User: The target is the ribosomal processing cysteine protease Prp from Eubacteriales.

Target sequence: MIQITIYKKPDNQYKGFQVIGHADSVEEGADLVCCSVSVLTINLVNSLDTFTDDEFEVTEQEELGLVQVTFKNPLSDKALLLMDSFDLGVHSIEEQYDIWLKVITREV

Starting antibody Fv: VH: QVQLVQSGAEVKKPGSSVKVSCKASGGTFDDYDYHWVRQAPGQGLEYLGYIWPFNDFTNYNEKFKGRVTITADKSTSTAYMELSSLRSEDTAVYYCARDTPGKYNDRLAYWGQGTMVTVSS VL: DVVMTQSPLSLPVTLGQPASISCRSSQSLEGPLLLKYLYWFQQRPGQSPRRLIYKVSDRDSGVPDRFSGSGSGTDFTLKISRVEAEDVGVYYCMQSHHSPYTFGQGTKLEIK

All structures and binding effects here are computational predictions, not experimental measurements.

With each chain numbered sequentially, H: and L: marking the antibody's heavy and light chains and target residues unprefixed, what does H:D99N in CDR-H3 do?

Advisor: Computed binding stays about the same. The aspartate sits against E57, another negative charge, whereas asparagine keeps the packing and forms a hydrogen bond. That looks favorable, but H:Y104 loses its backbone bond to F56, which may offset it. The starting design remains the baseline.

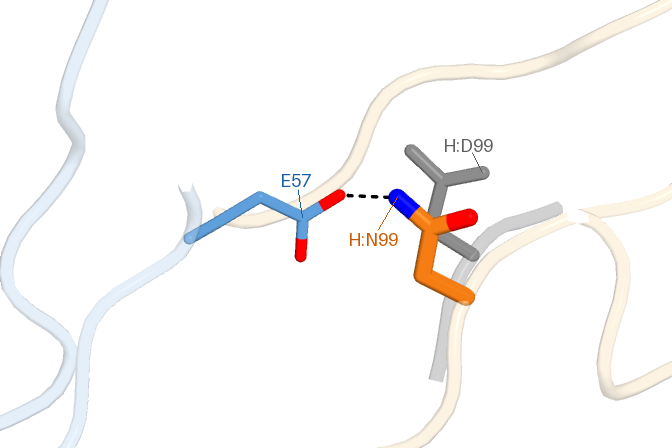
H:D99N beside E57, with the old side chain in gray, the new one in orange and the target in blue. These views use one predicted model apiece and draw its polar contacts as dashes; some don't hold up in repeat predictions, and the text doesn't count them.

User: What about H:R107Y in CDR-H3 with L:S96R in CDR-L3?

Advisor: This mutant is predicted to bind more weakly. In the baseline, H:R107 hydrogen-bonds to T59 and the V58 backbone, while L:S96 only grazes E60. The mutant cannot be placed reliably on the target, so no new contacts explain the loss.

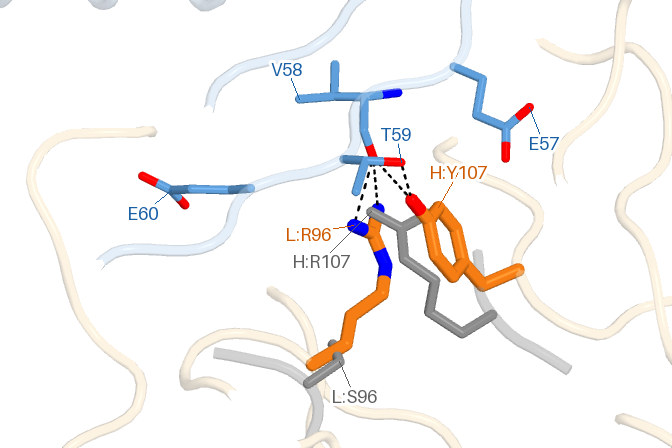
H:R107Y and L:S96R with E57, V58, T59 and E60.

User: And H:R107Y paired with L:H97R in CDR-L3?

Advisor: Predicted binding is essentially unchanged, and neither substitution is kept. Tyrosine preserves the hydrogen bonds to V58 and T59. L:H97 lies at the edge of E60, E62 and E63, but arginine finds no stable partner among them. Since H:R107Y is tolerated here, the previous loss may stem from L:S96R or that particular pairing.

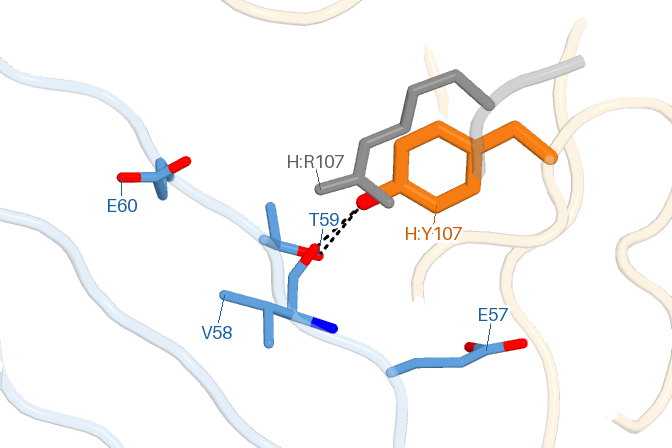
H:R107Y alongside target residues E57 to E60.

User: What does H:G102T do in CDR-H3?

Advisor: It makes little difference to computed binding. Glycine brushes E55 and F56, and threonine brushes F56 and K72, so the added side chain finds nothing substantial to hold. The baseline stays.

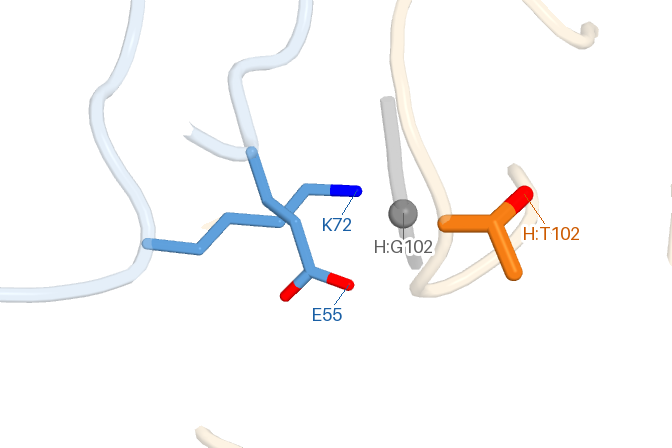
H:G102T near E55 and K72.

User: How about H:D31Y in CDR-H1 with H:R107D?

Advisor: The pair is predicted to bind about as tightly as the baseline, which stands. Tyrosine replaces the salt bridge to K15 with a hydrogen bond and packing. H:D107 gives up the bonds to V58 and T59 and puts a negative charge near E57. One substitution may compensate for the other, but the contacts do not settle that.

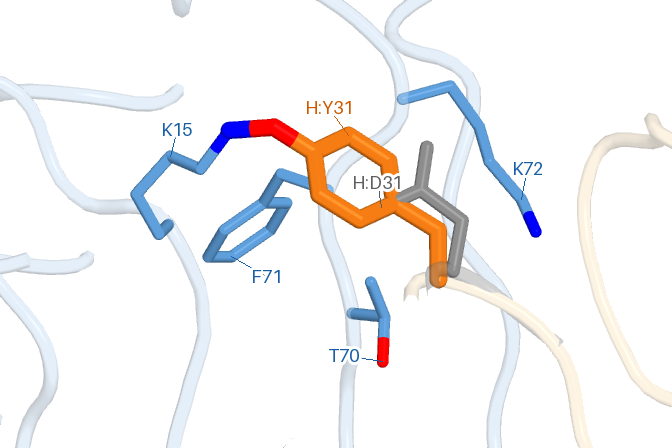
H:D31Y with K15, T70, F71 and K72.

User: And H:R107N with L:Y101R in CDR-L3?

Advisor: Computed binding goes down. The mutant shortens the side chain that reaches V58 and T59, and adds a charge where L:Y101 lightly meets T59 and Q61. Its modelled complex is too uncertain to show which matters.

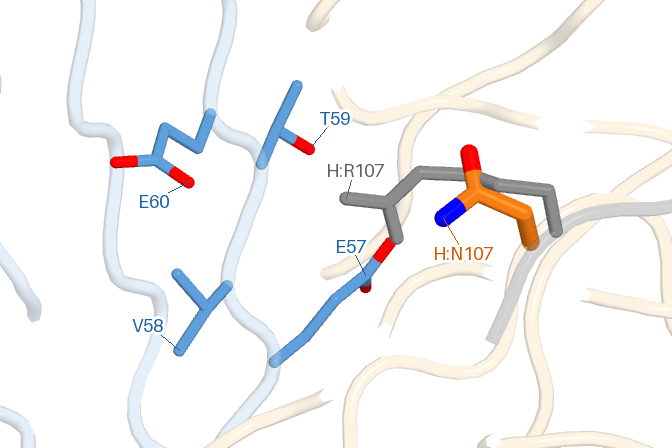
H:R107N with E57, V58, T59 and E60.

User: What happens with H:G102K plus L:P32A in CDR-L1?

Advisor: Together they are predicted to weaken binding greatly. L:P32 rests against I42 on a target helix, and its backbone hydrogen-bonds to N46. Alanine could loosen that loop, or lysine could fit poorly in place of glycine, but without a dependable bound structure both ideas are guesses.

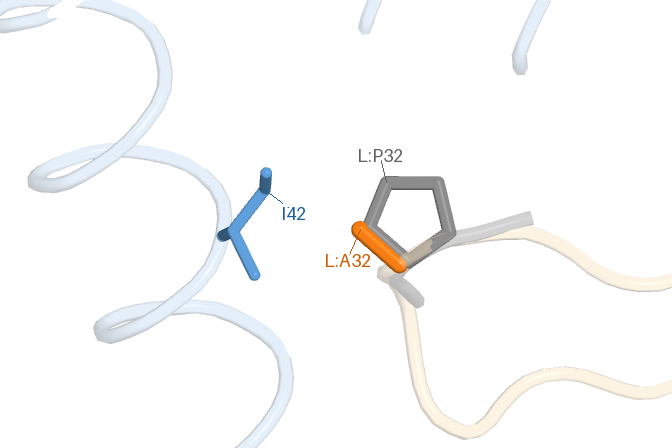
L:P32A next to I42.

User: What about H:Y104G in CDR-H3?

Advisor: This substitution is predicted to strengthen binding, and the mutant becomes the baseline. The tyrosine's packing against D49 and F56 disappears, but the backbone bond to F56 survives and H:K103 now packs against that residue. The main chain seems to be what counts here, and glycine may let the loop settle more easily along the target strand.

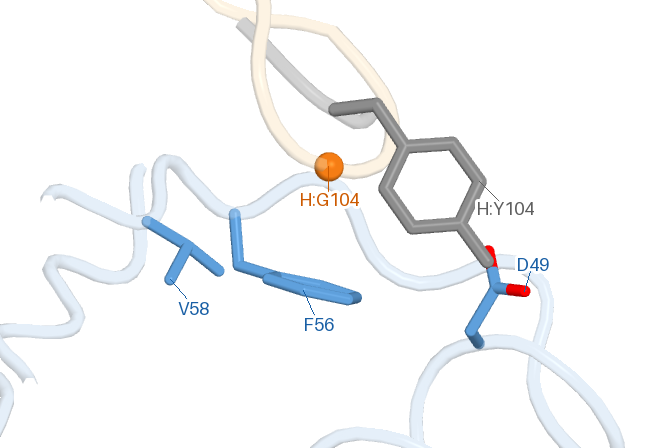
H:Y104G with D49, F56 and V58.

User: On that baseline, what do H:F57L in CDR-H2 and L:H97R do?

Advisor: Computed binding goes up sharply, and both are carried forward. Leucine keeps the hydrophobic contact with L66 and trades I20 for Q68. L:R97 forms a salt bridge with E62, where histidine only skimmed E60. Nearby, H:W52 gains packing against E57 and T59, though H:N55 loses its bond to Y7. A positive charge plausibly suits this acidic patch, but the same arginine made no lasting contact when paired with H:R107Y, so neither substitution earns the credit alone.

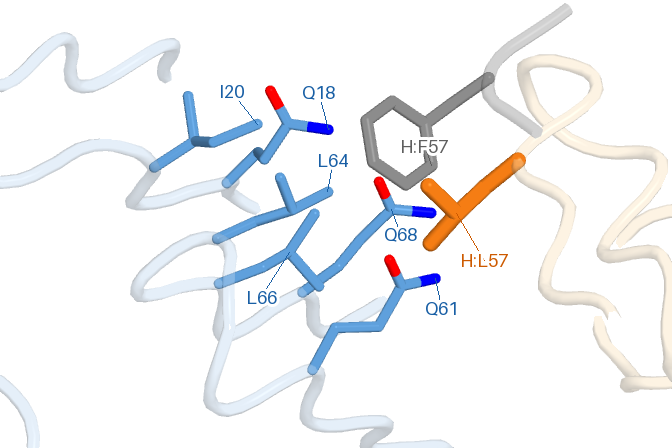
H:F57L among Q18, I20, L66 and Q68.

User: How does H:D33Y in CDR-H1 fare?

Advisor: It is predicted to weaken binding. Tyrosine removes a negative charge near E57, keeps a hydrogen bond to T59 and adds one to Q68. However, it packs against E57 and T59 while H:W52 loses those same contacts, suggesting that the large ring displaces a useful neighbor.

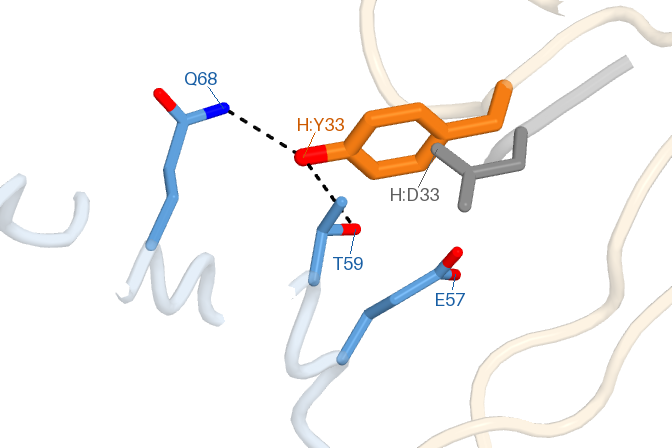
H:D33Y with E57, T59 and Q68.

User: And H:D33S together with H:R107K?

Advisor: This mutant is predicted to bind more tightly and becomes the baseline. Serine has no persistent target contact, and lysine retains the arginine's current salt bridge to E57 and bond to the V58 backbone. Both positions give up hydrogen bonds to T59, while H:W52 gains one. Easing repulsion with E57 without adding bulk may help, although the two effects are not separated.

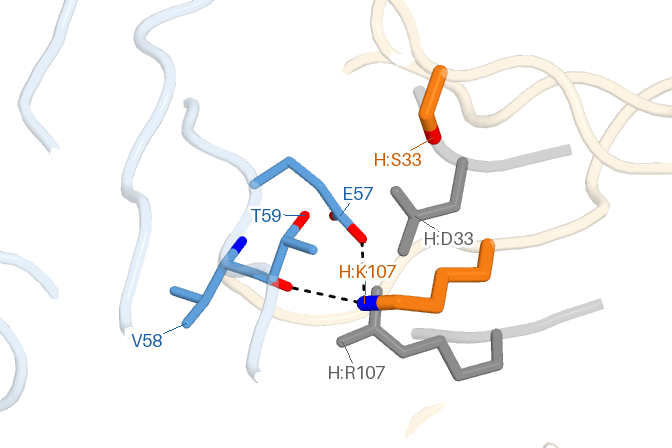
H:D33S and H:R107K with E57, V58 and T59.

User: What about H:L57T with H:D106Y in CDR-H3?

Advisor: Computed binding goes down steeply. Threonine exchanges packing against L66 for a hydrogen bond to Q18. Tyrosine removes another negative charge near E57, but also loses the backbone bond to it. Either the hydrophobic contact or that bond may be worth more than what replaces it.

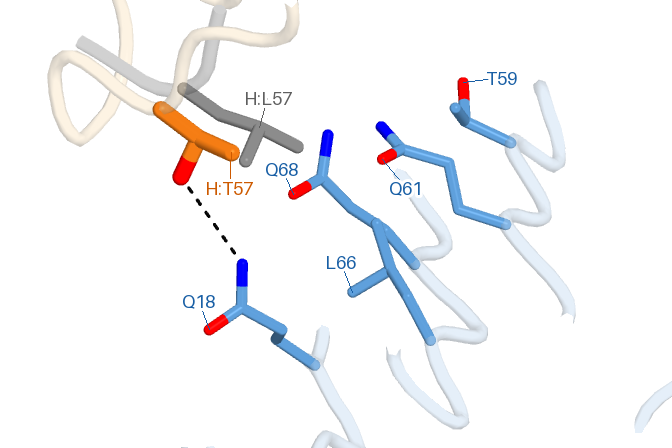
H:L57T with Q18, Q61, L66 and Q68.

User: What do H:Y50N in CDR-H2 and H:K103N in CDR-H3 do?

Advisor: They are predicted to weaken binding. H:Y50 lies against T59 and hydrogen-bonds to Q61, while H:K103 bonds to the backbones of D49 and T52 and packs against D49 and F56. Neither asparagine maintains these contacts, probably for lack of reach. The salt bridge from L:R97 to E62 also disappears.

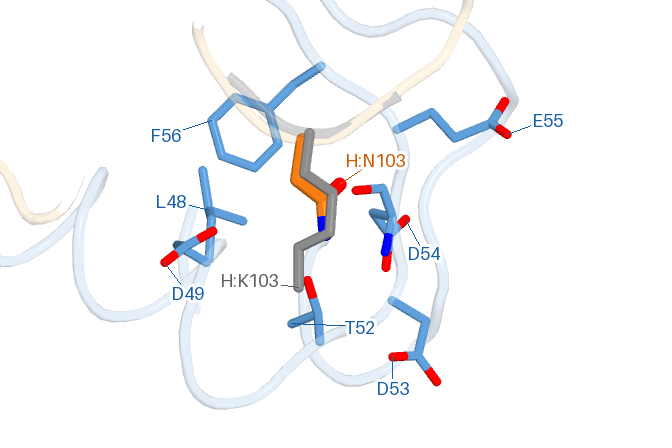
H:K103N with D49 and the stretch from T52 to F56.

User: How about H:F54L in CDR-H2 with H:N105R in CDR-H3?

Advisor: The mutant is predicted to bind far more weakly. Leucine still meets Y7, K15 and V108 but loses Q68. Arginine replaces a marginal contact with a salt bridge to D49 and packing against F56. These contacts do not readily explain so large a drop, though lost backbone bonds, including H:G102 to F56, suggest that the loops shift.

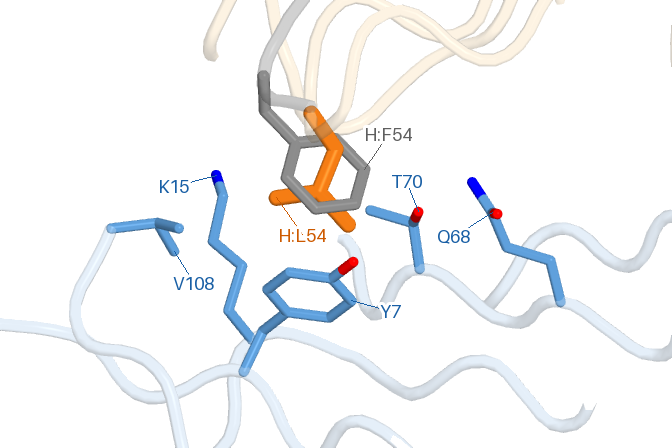
H:F54L among Y7, K15, Q68, T70 and V108.

User: And H:N59T in CDR-H2?

Advisor: Computed binding holds roughly level, so the baseline is retained. Asparagine packs against Q61, which threonine scarcely reaches. H:Y50 and H:T58 also lose their bonds to Q61, perhaps balanced by a new backbone bond from H:N105 to E57.

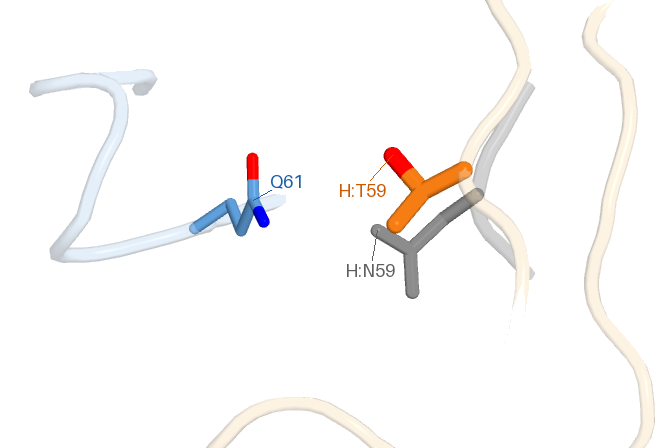
H:N59T beside Q61.

User: What happens with H:D31E and H:G104D?

Advisor: This pair is predicted to bind more weakly. Despite keeping the charge, glutamate loses the salt bridge to K15 and the backbone bond to K72. H:D104 keeps its backbone bond to F56, loses the one to V58 and brings a negative charge near D49. Either substitution could account for the decline.

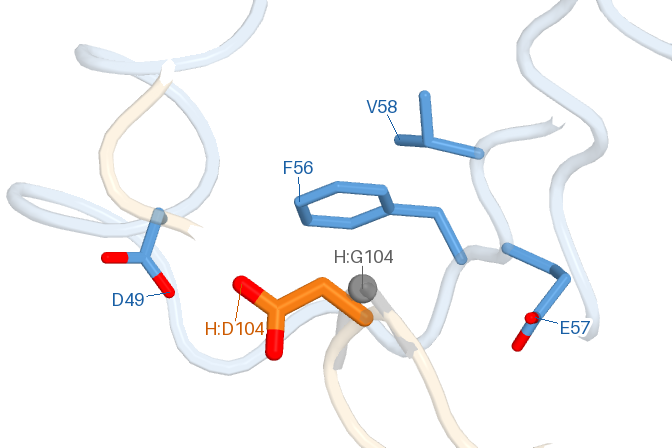
H:G104D with D49, F56, E57 and V58.

User: What does L:H98Y in CDR-L3 do?

Advisor: Predicted binding hardly moves, and histidine stays. Tyrosine packs against E62 instead of hydrogen-bonding to it, and L:R97 loses its salt bridge there. That bridge therefore seems dispensable in this setting.

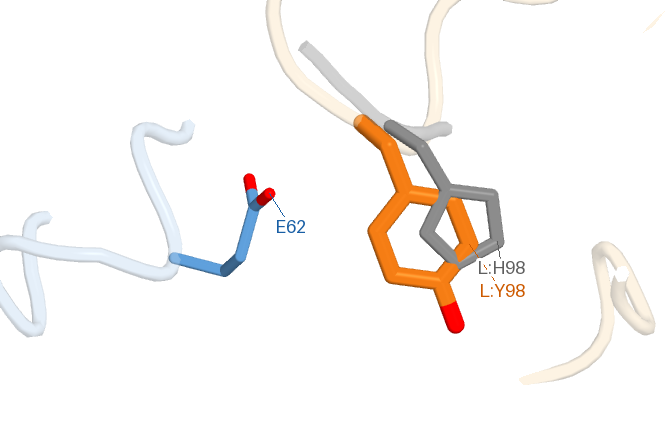
L:H98Y next to E62.

User: Which design is best overall?

Advisor: The one carrying H:D33S, H:F57L, H:Y104G, H:R107K and L:H97R. It is predicted to bind far more tightly than the start, and its interface is modelled with confidence.

Its sequence: VH: QVQLVQSGAEVKKPGSSVKVSCKASGGTFDDYSYHWVRQAPGQGLEYLGYIWPFNDLTNYNEKFKGRVTITADKSTSTAYMELSSLRSEDTAVYYCARDTPGKGNDKLAYWGQGTMVTVSS VL: DVVMTQSPLSLPVTLGQPASISCRSSQSLEGPLLLKYLYWFQQRPGQSPRRLIYKVSDRDSGVPDRFSGSGSGTDFTLKISRVEAEDVGVYYCMQSRHSPYTFGQGTKLEIK

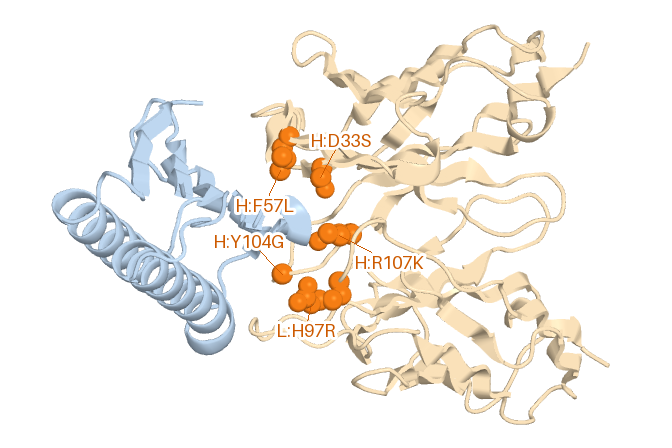
The final complex, with the target in pale blue, the antibody in pale orange and side chains that differ from the start as orange spheres.

User: What does this target want from a binder?

Advisor: The predictions favor a CDR-H3 that pairs its backbone with the target strand from F56 to V58, with glycine preferred at H:104. Long, positive side chains suit the flanking positions: H:K103 reaches D49 and T52, and H:K107 pairs with E57, although H:107 accepts other residues in some combinations. A small neutral residue at H:33 appears to leave room for H:W52.

Around that strand, the favored design uses aromatic rings at H:50, H:52 and H:54, a leucine at H:57 against L66, and an aspartate at H:31 for K15. L:P32, L:L33 and L:L35 cover the hydrophobic I42, V45 and V58, while L:R97 and L:H98 face E62.

The predictions argue against a bulky ring at H:33. Less certainly, because the evidence comes from paired substitutions, they disfavor an acid at H:104, a small polar residue at H:57, shorter side chains at H:50, H:54 and H:103, and arginine at H:105, L:96 or L:101. An added hydrogen bond or salt bridge can accompany weaker computed binding when existing packing or backbone bonds are lost.